# Mutating a nanobody against a Staphylococcus aureus toxin domain

The target is the bacterial toxin 50 domain-containing protein from Staphylococcus aureus.

Target sequence: MISNGKMTMKLNNVKQKRHILCTNEYNNKKNNSSLLPSYTIIDSNESEKMTKKEFIDIPVLFDDEGNFRIKQVIDYKKIIGKSYVNGKYIETKLGKVHYSKTGFHVVPYIKKE

Starting nanobody, numbered sequentially along the chain: QVQLQESGGGLVQAGGSLRLSCAASGTTVSKNIVGWYRQAPGKEREFVAAIFSGGRTEYADSVKGRFTISRDNAKNTVYLQMNSLKPEDTAVYYCAVYENLSEPNVYKPYWGQGTQVTVSS

Co-folded model of the target and the binder:
């Protein structure tokens, strides 16, 4: 089903926990390999408000299961978290937003290369 | 850096036409998704039209049949031809580019400064 870009603009807390320090989801991801997970350092309500403000609604980009095929990188204009690059955590203002019909979550992002 | 410059806005009587232009630098419009959005006072920004890298176009229902999005790759410019304008079309119109970040389906939006369109009755 194709939607006009409408989705639930609420934070998906279950998925977001993978990027929140001191959660089981974060610790499990951290313990799995040499790739340490990124994590957010801003409040979830603030993150939700800022993401809703910057979201660009582009229709016909949902997949057949109703998830967005596009991930948006948003510049939040302030440090929102840290991403692990070349052996250390680097602060970033960029977040890669994963959308679905059940909500979104934000992953701190550093442009590759 | 990606920069977008909108132009072509103004005051027009209902039933009239305007053509908006979005000139881009620092990115190639033919390789990205480019859209037009609008925001009326006291309302949320809403989608108007988009043109995809392959040339496919999409329109909001409220403008379908009246507005046409197009691009000129040689000028690196995207246009919005607005015909049969109504007072309800009064808004600031924004050009936006979804620039692909060399990862499948990962895009970074850039916004222009906006151009005012006012449609008088």
């Amino acid at each position: 089903m194709i939607s006009n870009g409408k989705m639930t603009m609420k934070l998906n807390n279950v998925k977001q926990k993978r990027h929140i320090l001191c959660t089981n989801e974060y610790n499990n991801k951290k313990n799995n390999s040499s790739l340490l997970p990124s994590y957010t350092i801003i409040d979830s309500n603030e993150s939700e408000k800022m993401t809703k403000k910057e979201f660009i609604d582009i229709p016909v980009l949902f997949d057949d299961e109703g998830n967005f095929r596009i991930k948006q990188v948003i510049d939040y204009k302030k440090i929102i978290g840290k991403s692990y690059v070349n052996g250390k955590y680097i602060e970033t203002k960029l977040g890669k937003v994963h959308y679905s019909k059940t909500g979104f979550h934000v992953v701190p992002y550093i442009k590759k290369e | 850096q990606v920069q977008l410059q909108e132009s072509g806005g103004g005051l027009v009587q209902a039933g009239g036409s305007l053509r908006l232009s979005c000139a881009a630098s620092g990115t190639t419009v033919s390789k990205n998704i480019v859209g037009w959005y609008r925001q009326a006072p006291g309302k949320e920004r809403e989608f108007v039209a988009a043109i995809f890298s392959g040339g496919r176009t999409e329109y909001a229902d409220s403008v379908k049949g009246r507005f046409t999005i197009s691009r000129d790759n040689a000028k690196n410019t995207v246009y919005l031809q607005m015909n049969s304008l109504k007072p309800e079309d009064t808004a600031v119109y924004y050009c936006a580019v979804y620039e692909n970040l060399s990862e499948p389906n990962v895009y970074k939006p850039y916004w222009g400064q906006g151009t005012q369109v006012t449609v008088s009755s």

Every structure and outcome here is a computed prediction, and none has been measured in the lab.

## Round 1: Phe52 and Pro109

The nanobody's phenylalanine 52 goes to tyrosine and proline 109 to asparagine. Predicted affinity is about unchanged, so the starting design remains the baseline, the best design so far, on which each round builds.

In CDR2, Phe52 rests against target Ile58 and Leu61, whereas Tyr52 only grazes Ile58. In CDR3, Asn109 keeps proline's contact with target Ile56 and adds a hydrogen bond to Gln72. The loss and gain may cancel.

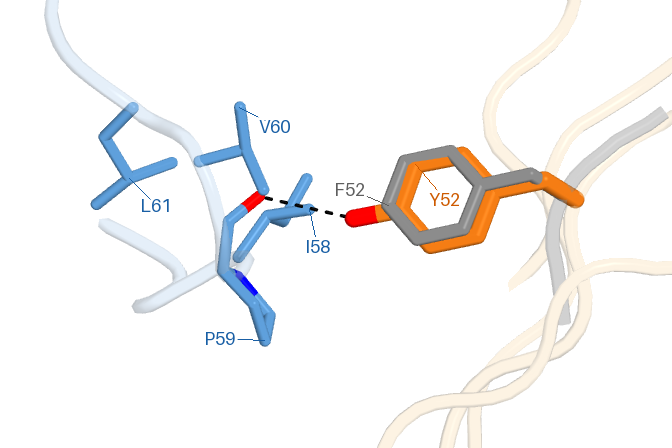
Phenylalanine 52 (gray) to tyrosine (orange), with target Ile58, Pro59, Val60 and Leu61 in blue. Here and below, any dashes link polar atoms that lie close in one sampled model; the text follows the consensus of the predictions, so the two can differ.

## Round 2: Phe52 and Glu103

Phenylalanine 52 to tyrosine returns, now with glutamate 103 to leucine. The pair ranks worse and is dropped.

Glu103, in CDR3, forms salt bridges with target Lys96 and Lys112, which leucine cannot do. That is a plausible cost, but the variant has no reliable modelled pose to confirm it.

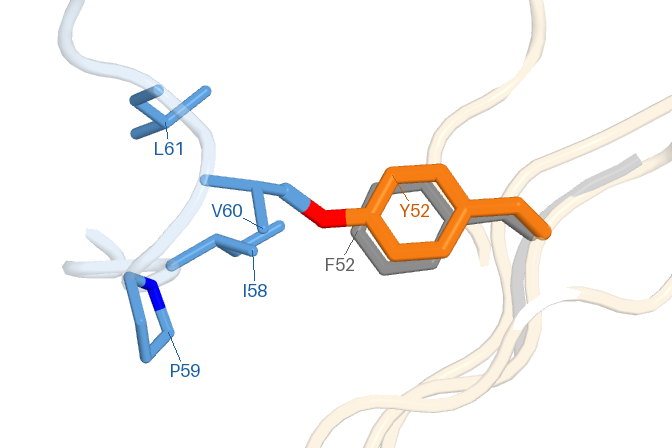
Phenylalanine 52 to tyrosine, beside target Ile58 through Leu61.

## Round 3: Glu58

Changing glutamate 58 to aspartate leaves the ranking about level, and the baseline stays. This CDR2 side chain keeps its charge but shortens, trading contact with target Val60 for neighboring Pro59, apparently an even exchange.

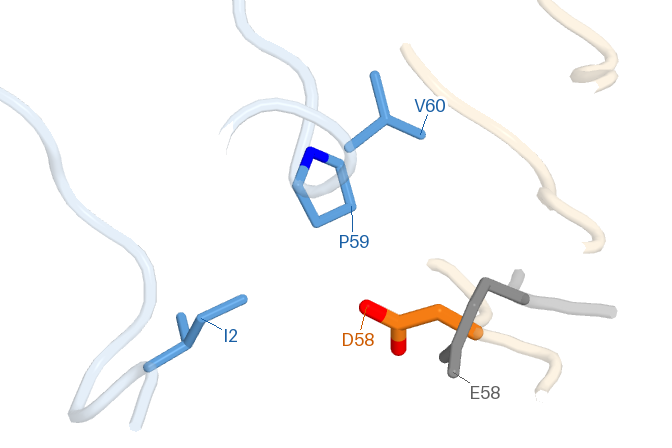
Glutamate 58 to aspartate, near target Pro59 and Val60.

## Round 4: Asn105

Asparagine 105 to proline is disfavored by the calculation and set aside.

The backbone of Asn105, in CDR3, hydrogen-bonds to that of target Lys71. Proline's ring restricts backbone shape and could disturb this pairing, although the variant cannot be placed with confidence.

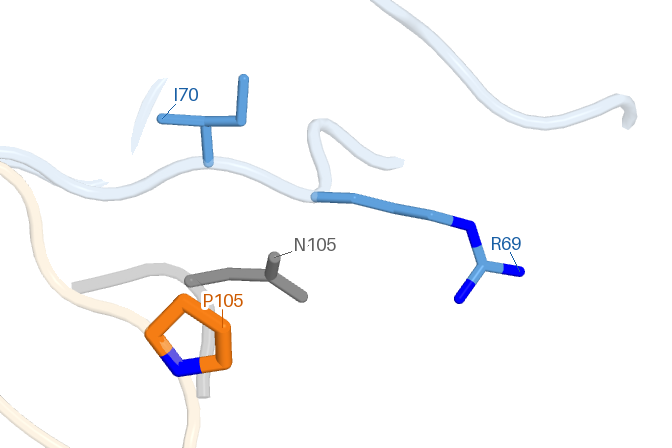
Asparagine 105 to proline, with target Arg69 and Ile70.

## Round 5: Leu101 and Pro109

With leucine 101 to lysine and proline 109 to leucine, predicted affinity falls. Neither is kept.

Leu101 lies against target Val73 and Tyr109, and the binder's Pro109 against target Ile56. Lysine may bring unwelcome charge to a hydrophobic contact, or losing proline may loosen CDR3. The new pose is too uncertain to tell.

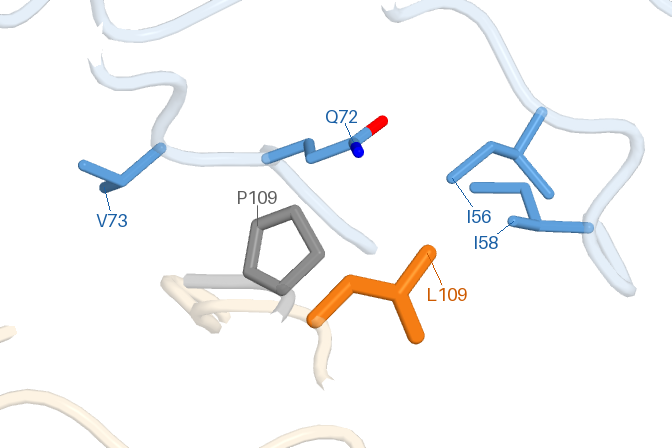
Proline 109 to leucine, among target Ile56, Ile58, Gln72 and Val73.

## Round 6: Leu101 and Glu103

Leucine 101 to tyrosine plus glutamate 103 to tryptophan is expected to give a weaker binder, so the baseline holds.

No dependable pose emerges. Tryptophan gives up the charge that pairs with target Lys96 and Lys112, and tyrosine may be too bulky for leucine's place beside target Val73.

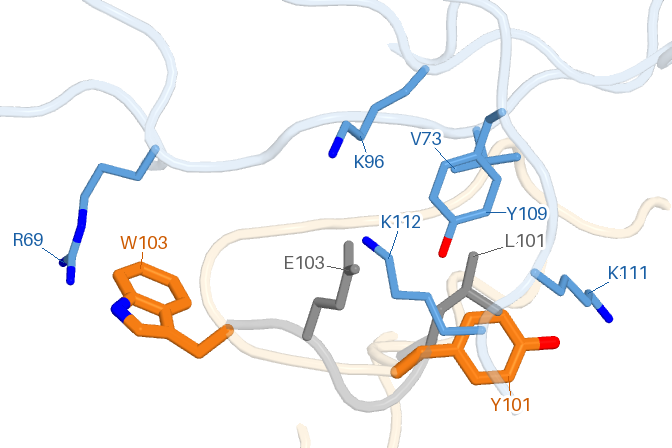
Leucine 101 to tyrosine and glutamate 103 to tryptophan, laid onto the baseline pose near target Val73, Lys96, Tyr109 and Lys112.

## Round 7: Thr28, Asn105 and Lys108

This round combines threonine 28 to proline, asparagine 105 to arginine and lysine 108 to glutamine. Predicted affinity rises, and all three enter the baseline.

In CDR3, Lys108 only brushes target Val73, Asp75 and Leu94. Gln108 settles against Val73 and hydrogen-bonds to target Lys111, a neighbor that may prefer a neutral amide to another positive charge. Arg105 preserves the backbone bond to target Lys71, while position 28, in CDR1, makes no lasting contact either way. Glutamine offers the most visible explanation, but its effect is not isolated.

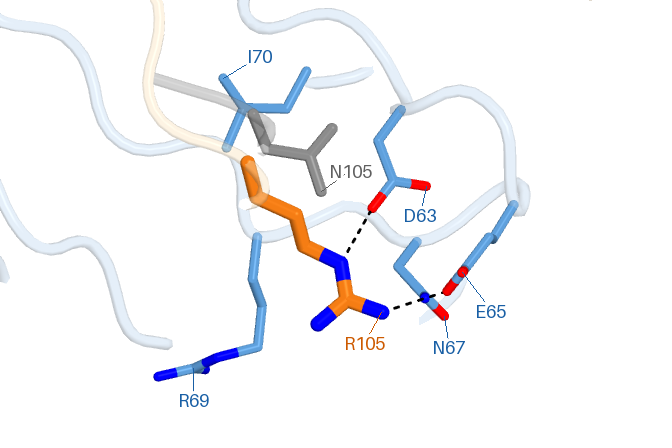
Asparagine 105 to arginine, near target Asp63, Glu65, Arg69 and Ile70.

## Round 8: Tyr98 and Gln108

Tyrosine 98 to phenylalanine with glutamine 108 to tyrosine ranks better and becomes the baseline.

Tyr98, in CDR3, touches target Ile58. Without the hydroxyl, Phe98 reaches Ile56 as well, which plausibly suits this greasy patch. Tyr108 exchanges a hydrogen bond for broader packing across target Val73, Asp75 and Lys111. Elsewhere, the binder's Pro109 gains contact with target Ile56, while Glu103 loses its salt bridge to target Lys112. Either mutation could drive the gain.

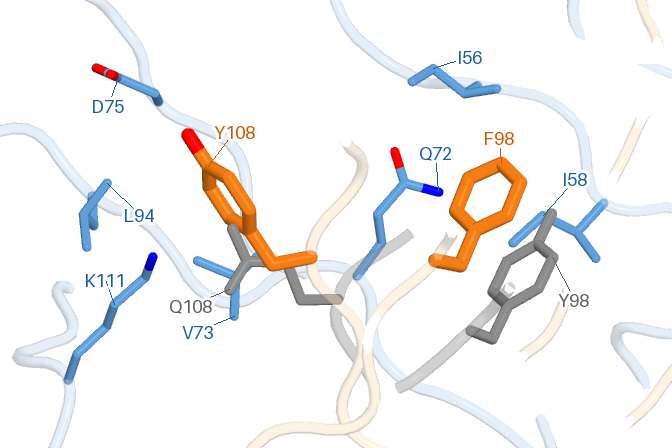
Tyrosine 98 to phenylalanine and glutamine 108 to tyrosine, with target Ile56, Ile58, Val73, Asp75 and Lys111.

## Round 9: Phe98

On its own, phenylalanine 98 to leucine is superior by the score and is carried forward.

The ring contacts target Ile56 and Ile58, whereas leucine nestles among Ile56, Ile70 and Gln72. A smaller, branched hydrophobe seems to let nearby surfaces close up: the binder's Phe52 now meets target Leu61, its Ala96 meets target Ile56, and its Trp111 hydrogen-bonds to the backbone of target Glu54. In exchange, Arg105 and Val106 lose packing against target Arg69 and Lys71, respectively.

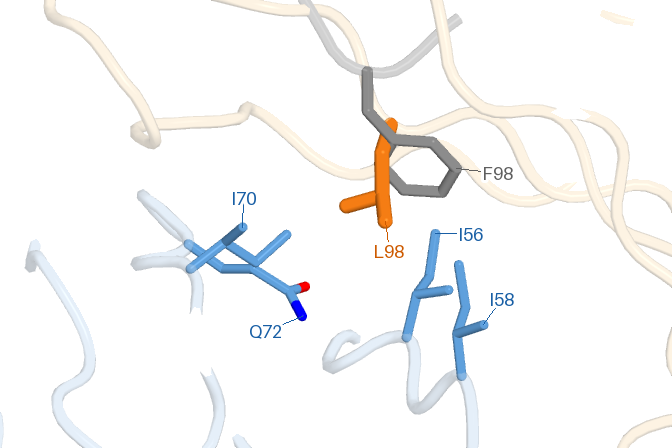
Phenylalanine 98 to leucine, among target Ile56, Ile58, Ile70 and Gln72.

## Round 10: Leu98 and Arg105

Leucine 98 goes to arginine and arginine 105 to glutamine. Predicted affinity falls sharply, and both are discarded.

Arg98 hydrogen-bonds to target Gln72 but gives up leucine's packing. The pose shifts, and the binder's Ala96 and Trp111 lose hold of target Ile56 and Glu54. Gln105 retains the backbone bond, so charge in the hydrophobic patch is the likelier culprit.

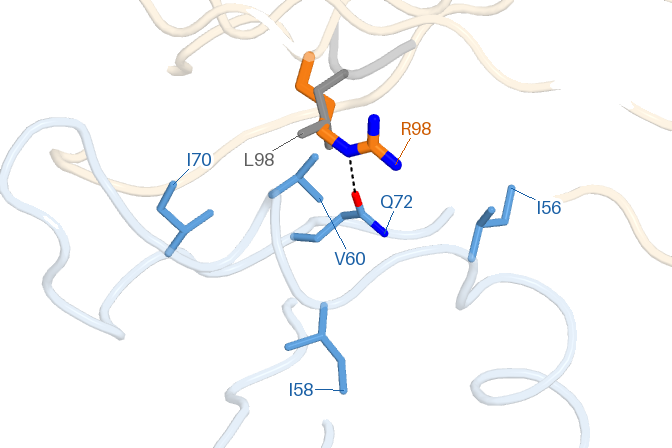
Leucine 98 to arginine, with target Ile56, Ile58, Ile70 and Gln72.

## Round 11: Glu58

Glutamate 58 to aspartate, tried on the current baseline, ranks about the same and is not adopted. Both side chains lean on target Val60, suggesting that the acid's length matters little here.

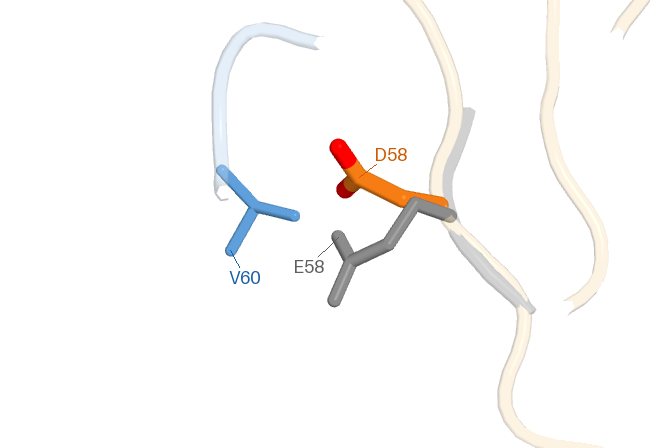
Glutamate 58 to aspartate, beside target Val60.

## Round 12: Glu103

Glutamate 103 to aspartate is inferior by the score, so glutamate stays.

Glu103 forms salt bridges with both target Lys96 and Lys112. Aspartate, one carbon shorter, keeps only the bridge to Lys112, adding packing and a hydrogen bond with target Tyr109. Charge alone does not appear sufficient, and reach probably matters too.

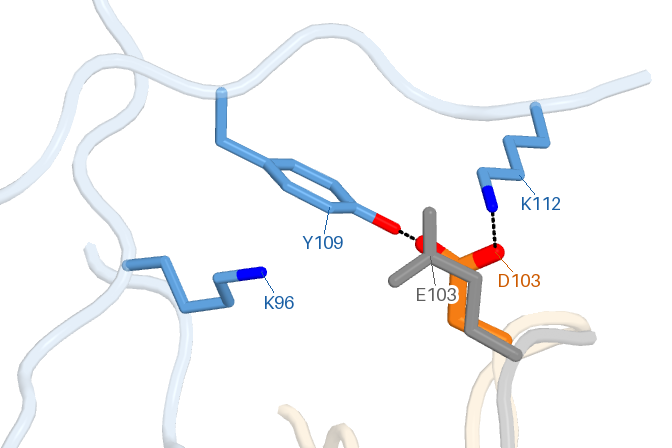
Glutamate 103 to aspartate, with target Lys96, Tyr109 and Lys112.

## Round 13: Ala50, Ser102 and Tyr108

Alanine 50 to tyrosine, serine 102 to phenylalanine and tyrosine 108 to asparagine together rank far worse. The baseline is unchanged.

Tyr108 covers target Val73, Asp75 and Leu94, while the short Asn108 scarcely reaches Val73. Phe102 finds no steady partner where serine skimmed target Lys112. In CDR2, Tyr50 turns alanine's faint touch on target Ile58 into packing against Ile58 and Pro59. Lost coverage at 108 may matter, but so may the added bulk elsewhere.

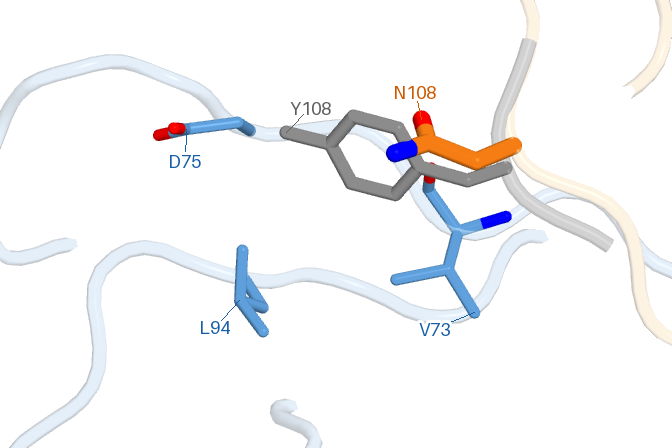
Tyrosine 108 to asparagine, with target Val73, Asp75 and Leu94.

## Round 14: Pro104 and Tyr108

The calculation favors proline 104 to glycine with tyrosine 108 to glutamine, making this the new baseline.

Gln108 gives up tyrosine's packing and restores the hydrogen bond to target Lys111. Arg105 gains contact with target Ile70, while Glu103 loses its bridge to target Lys96. Neither residue at 104 holds a steady contact, so any benefit from glycine is probably indirect, perhaps through a more relaxed loop. The swap at 108 has now accompanied gains in both directions, leaving its own contribution unclear.

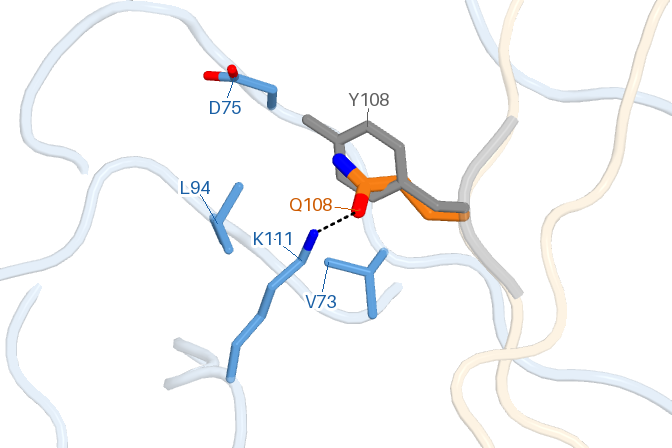
Tyrosine 108 to glutamine, with target Val73, Asp75, Leu94 and Lys111.

## Round 15: Phe52, Leu98 and Arg105

The mutations are phenylalanine 52 to asparagine, leucine 98 to glutamine and arginine 105 to histidine. The variant is expected to be a much weaker binder and is dropped.

The pose moves, with Asn52 touching target Phe62 instead of Val60 and Leu61. Gln98 contacts target Ile56 and Ile58 and hydrogen-bonds to Gln72, but leaves Ile70. His105 keeps the bond to target Lys71 and loses arginine's bond to the Arg69 backbone. Framework Tyr37 also lets go of target Asp57. Making two hydrophobic contacts polar may unseat the nanobody.

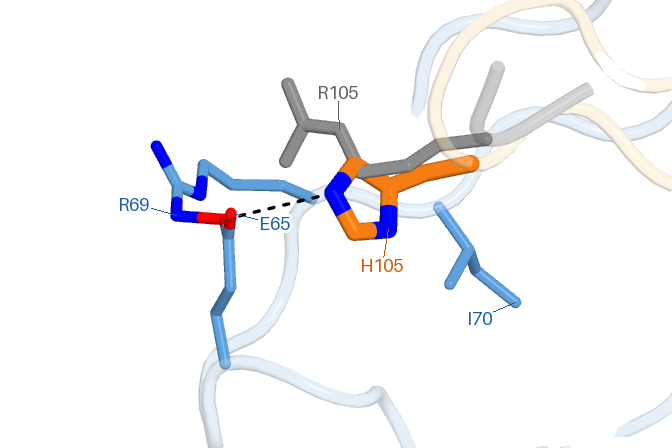
Arginine 105 to histidine, near target Glu65, Arg69 and Ile70.

## Round 16: Leu98 and Leu101

Leucine 98 to tyrosine with leucine 101 to methionine is strongly disfavored, so both leucines remain.

Tyr98 touches target Ile56 and Ile58 but misses Ile70 and Gln72. Met101 keeps target Tyr109 while swapping Val73 for Lys111. The binder's Arg45, Ala50 and Ala96 also lose contacts, as might happen if the larger ring props the surfaces apart.

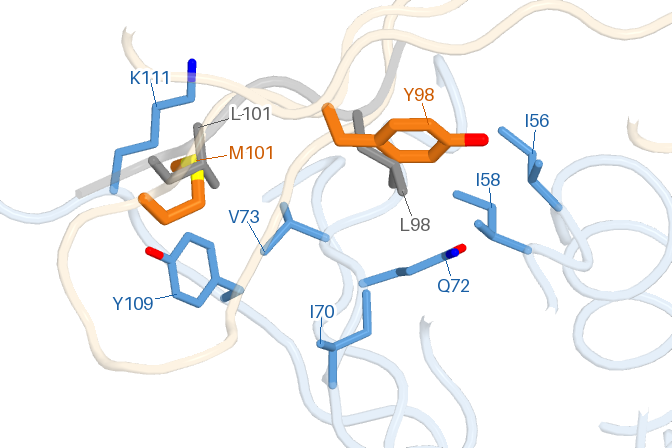
Leucine 98 to tyrosine and leucine 101 to methionine, with target Ile56, Ile58, Ile70, Val73 and Tyr109.

## Round 17: Arg105 and Val106

After arginine 105 to threonine and valine 106 to glycine, predicted affinity falls steeply. The baseline stands.

Thr105 makes a backbone hydrogen bond to target Lys96 in place of arginine's contacts along Arg69, Ile70 and Lys71. Gly106 loses valine's packing against target Lys96. The binder's Leu98 and Leu101 shed contacts too, suggesting that CDR3 slips out of alignment.

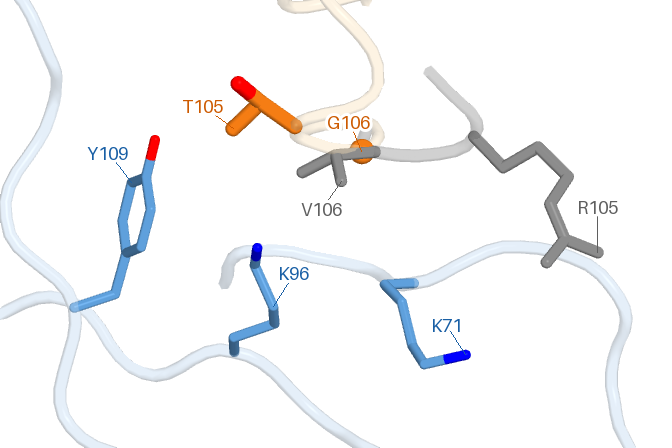
Arginine 105 to threonine and valine 106 to glycine, with the old binder laid onto the new pose near target Lys71, Lys96 and Tyr109.

## Round 18: Leu98 and Val106

Pairing leucine 98 to tyrosine with valine 106 to glycine ranks far worse, and neither is retained.

There is no trustworthy pose to explain the result. Giving up both leucine's fit among the target's isoleucines and valine's support on target Lys96 is a reasonable guess.

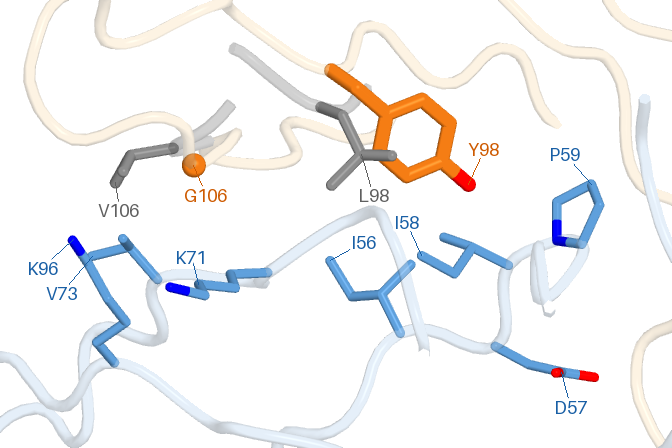
Leucine 98 to tyrosine and valine 106 to glycine, with target Ile56, Ile58, Lys71 and Lys96.

## What this target wants from a binder

The best design is the round 14 baseline, which ranks far better than the start and has a confidently predicted interface. Its new residues are Pro28, Leu98, Gly104, Arg105 and Gln108.

Final sequence: QVQLQESGGGLVQAGGSLRLSCAASGTPVSKNIVGWYRQAPGKEREFVAAIFSGGRTEYADSVKGRFTISRDNAKNTVYLQMNSLKPEDTAVYYCAVLENLSEGRVYQPYWGQGTQVTVSS

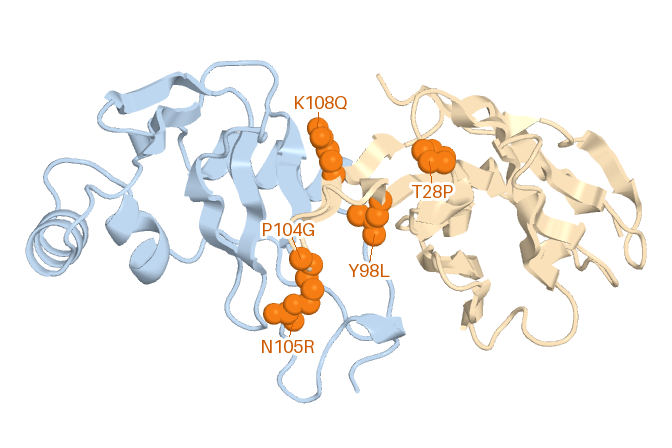
The final complex, with the target pale blue, the binder pale orange and side chains that differ from the start as orange spheres.

The predictions favor close hydrophobic packing around target Ile56, Ile58 and Ile70. The clearest preference is for leucine at binder position 98, which beats phenylalanine directly. Variants replacing it with tyrosine, glutamine or arginine rank far worse, though each carries other mutations. The binder's Tyr37, Phe47, Phe52, Pro109 and Trp111, with the small Ala50 and Ala96, cover the target stretch from Glu54 to Leu61.

The favored designs also pair the backbone of binder residues 105 and 107 with target Lys71 and Val73, supported by hydrophobic Leu101 and Val106. Binder position 103, near the target's lysines, prefers glutamate to aspartate. Position 58 accepts either acid, and both glutamine and tyrosine at 108 appear in improved designs.

The calculations argue against proline at 105 and, less directly, against glycine at 106, replacing Leu101, and adding bulk or polarity at 98.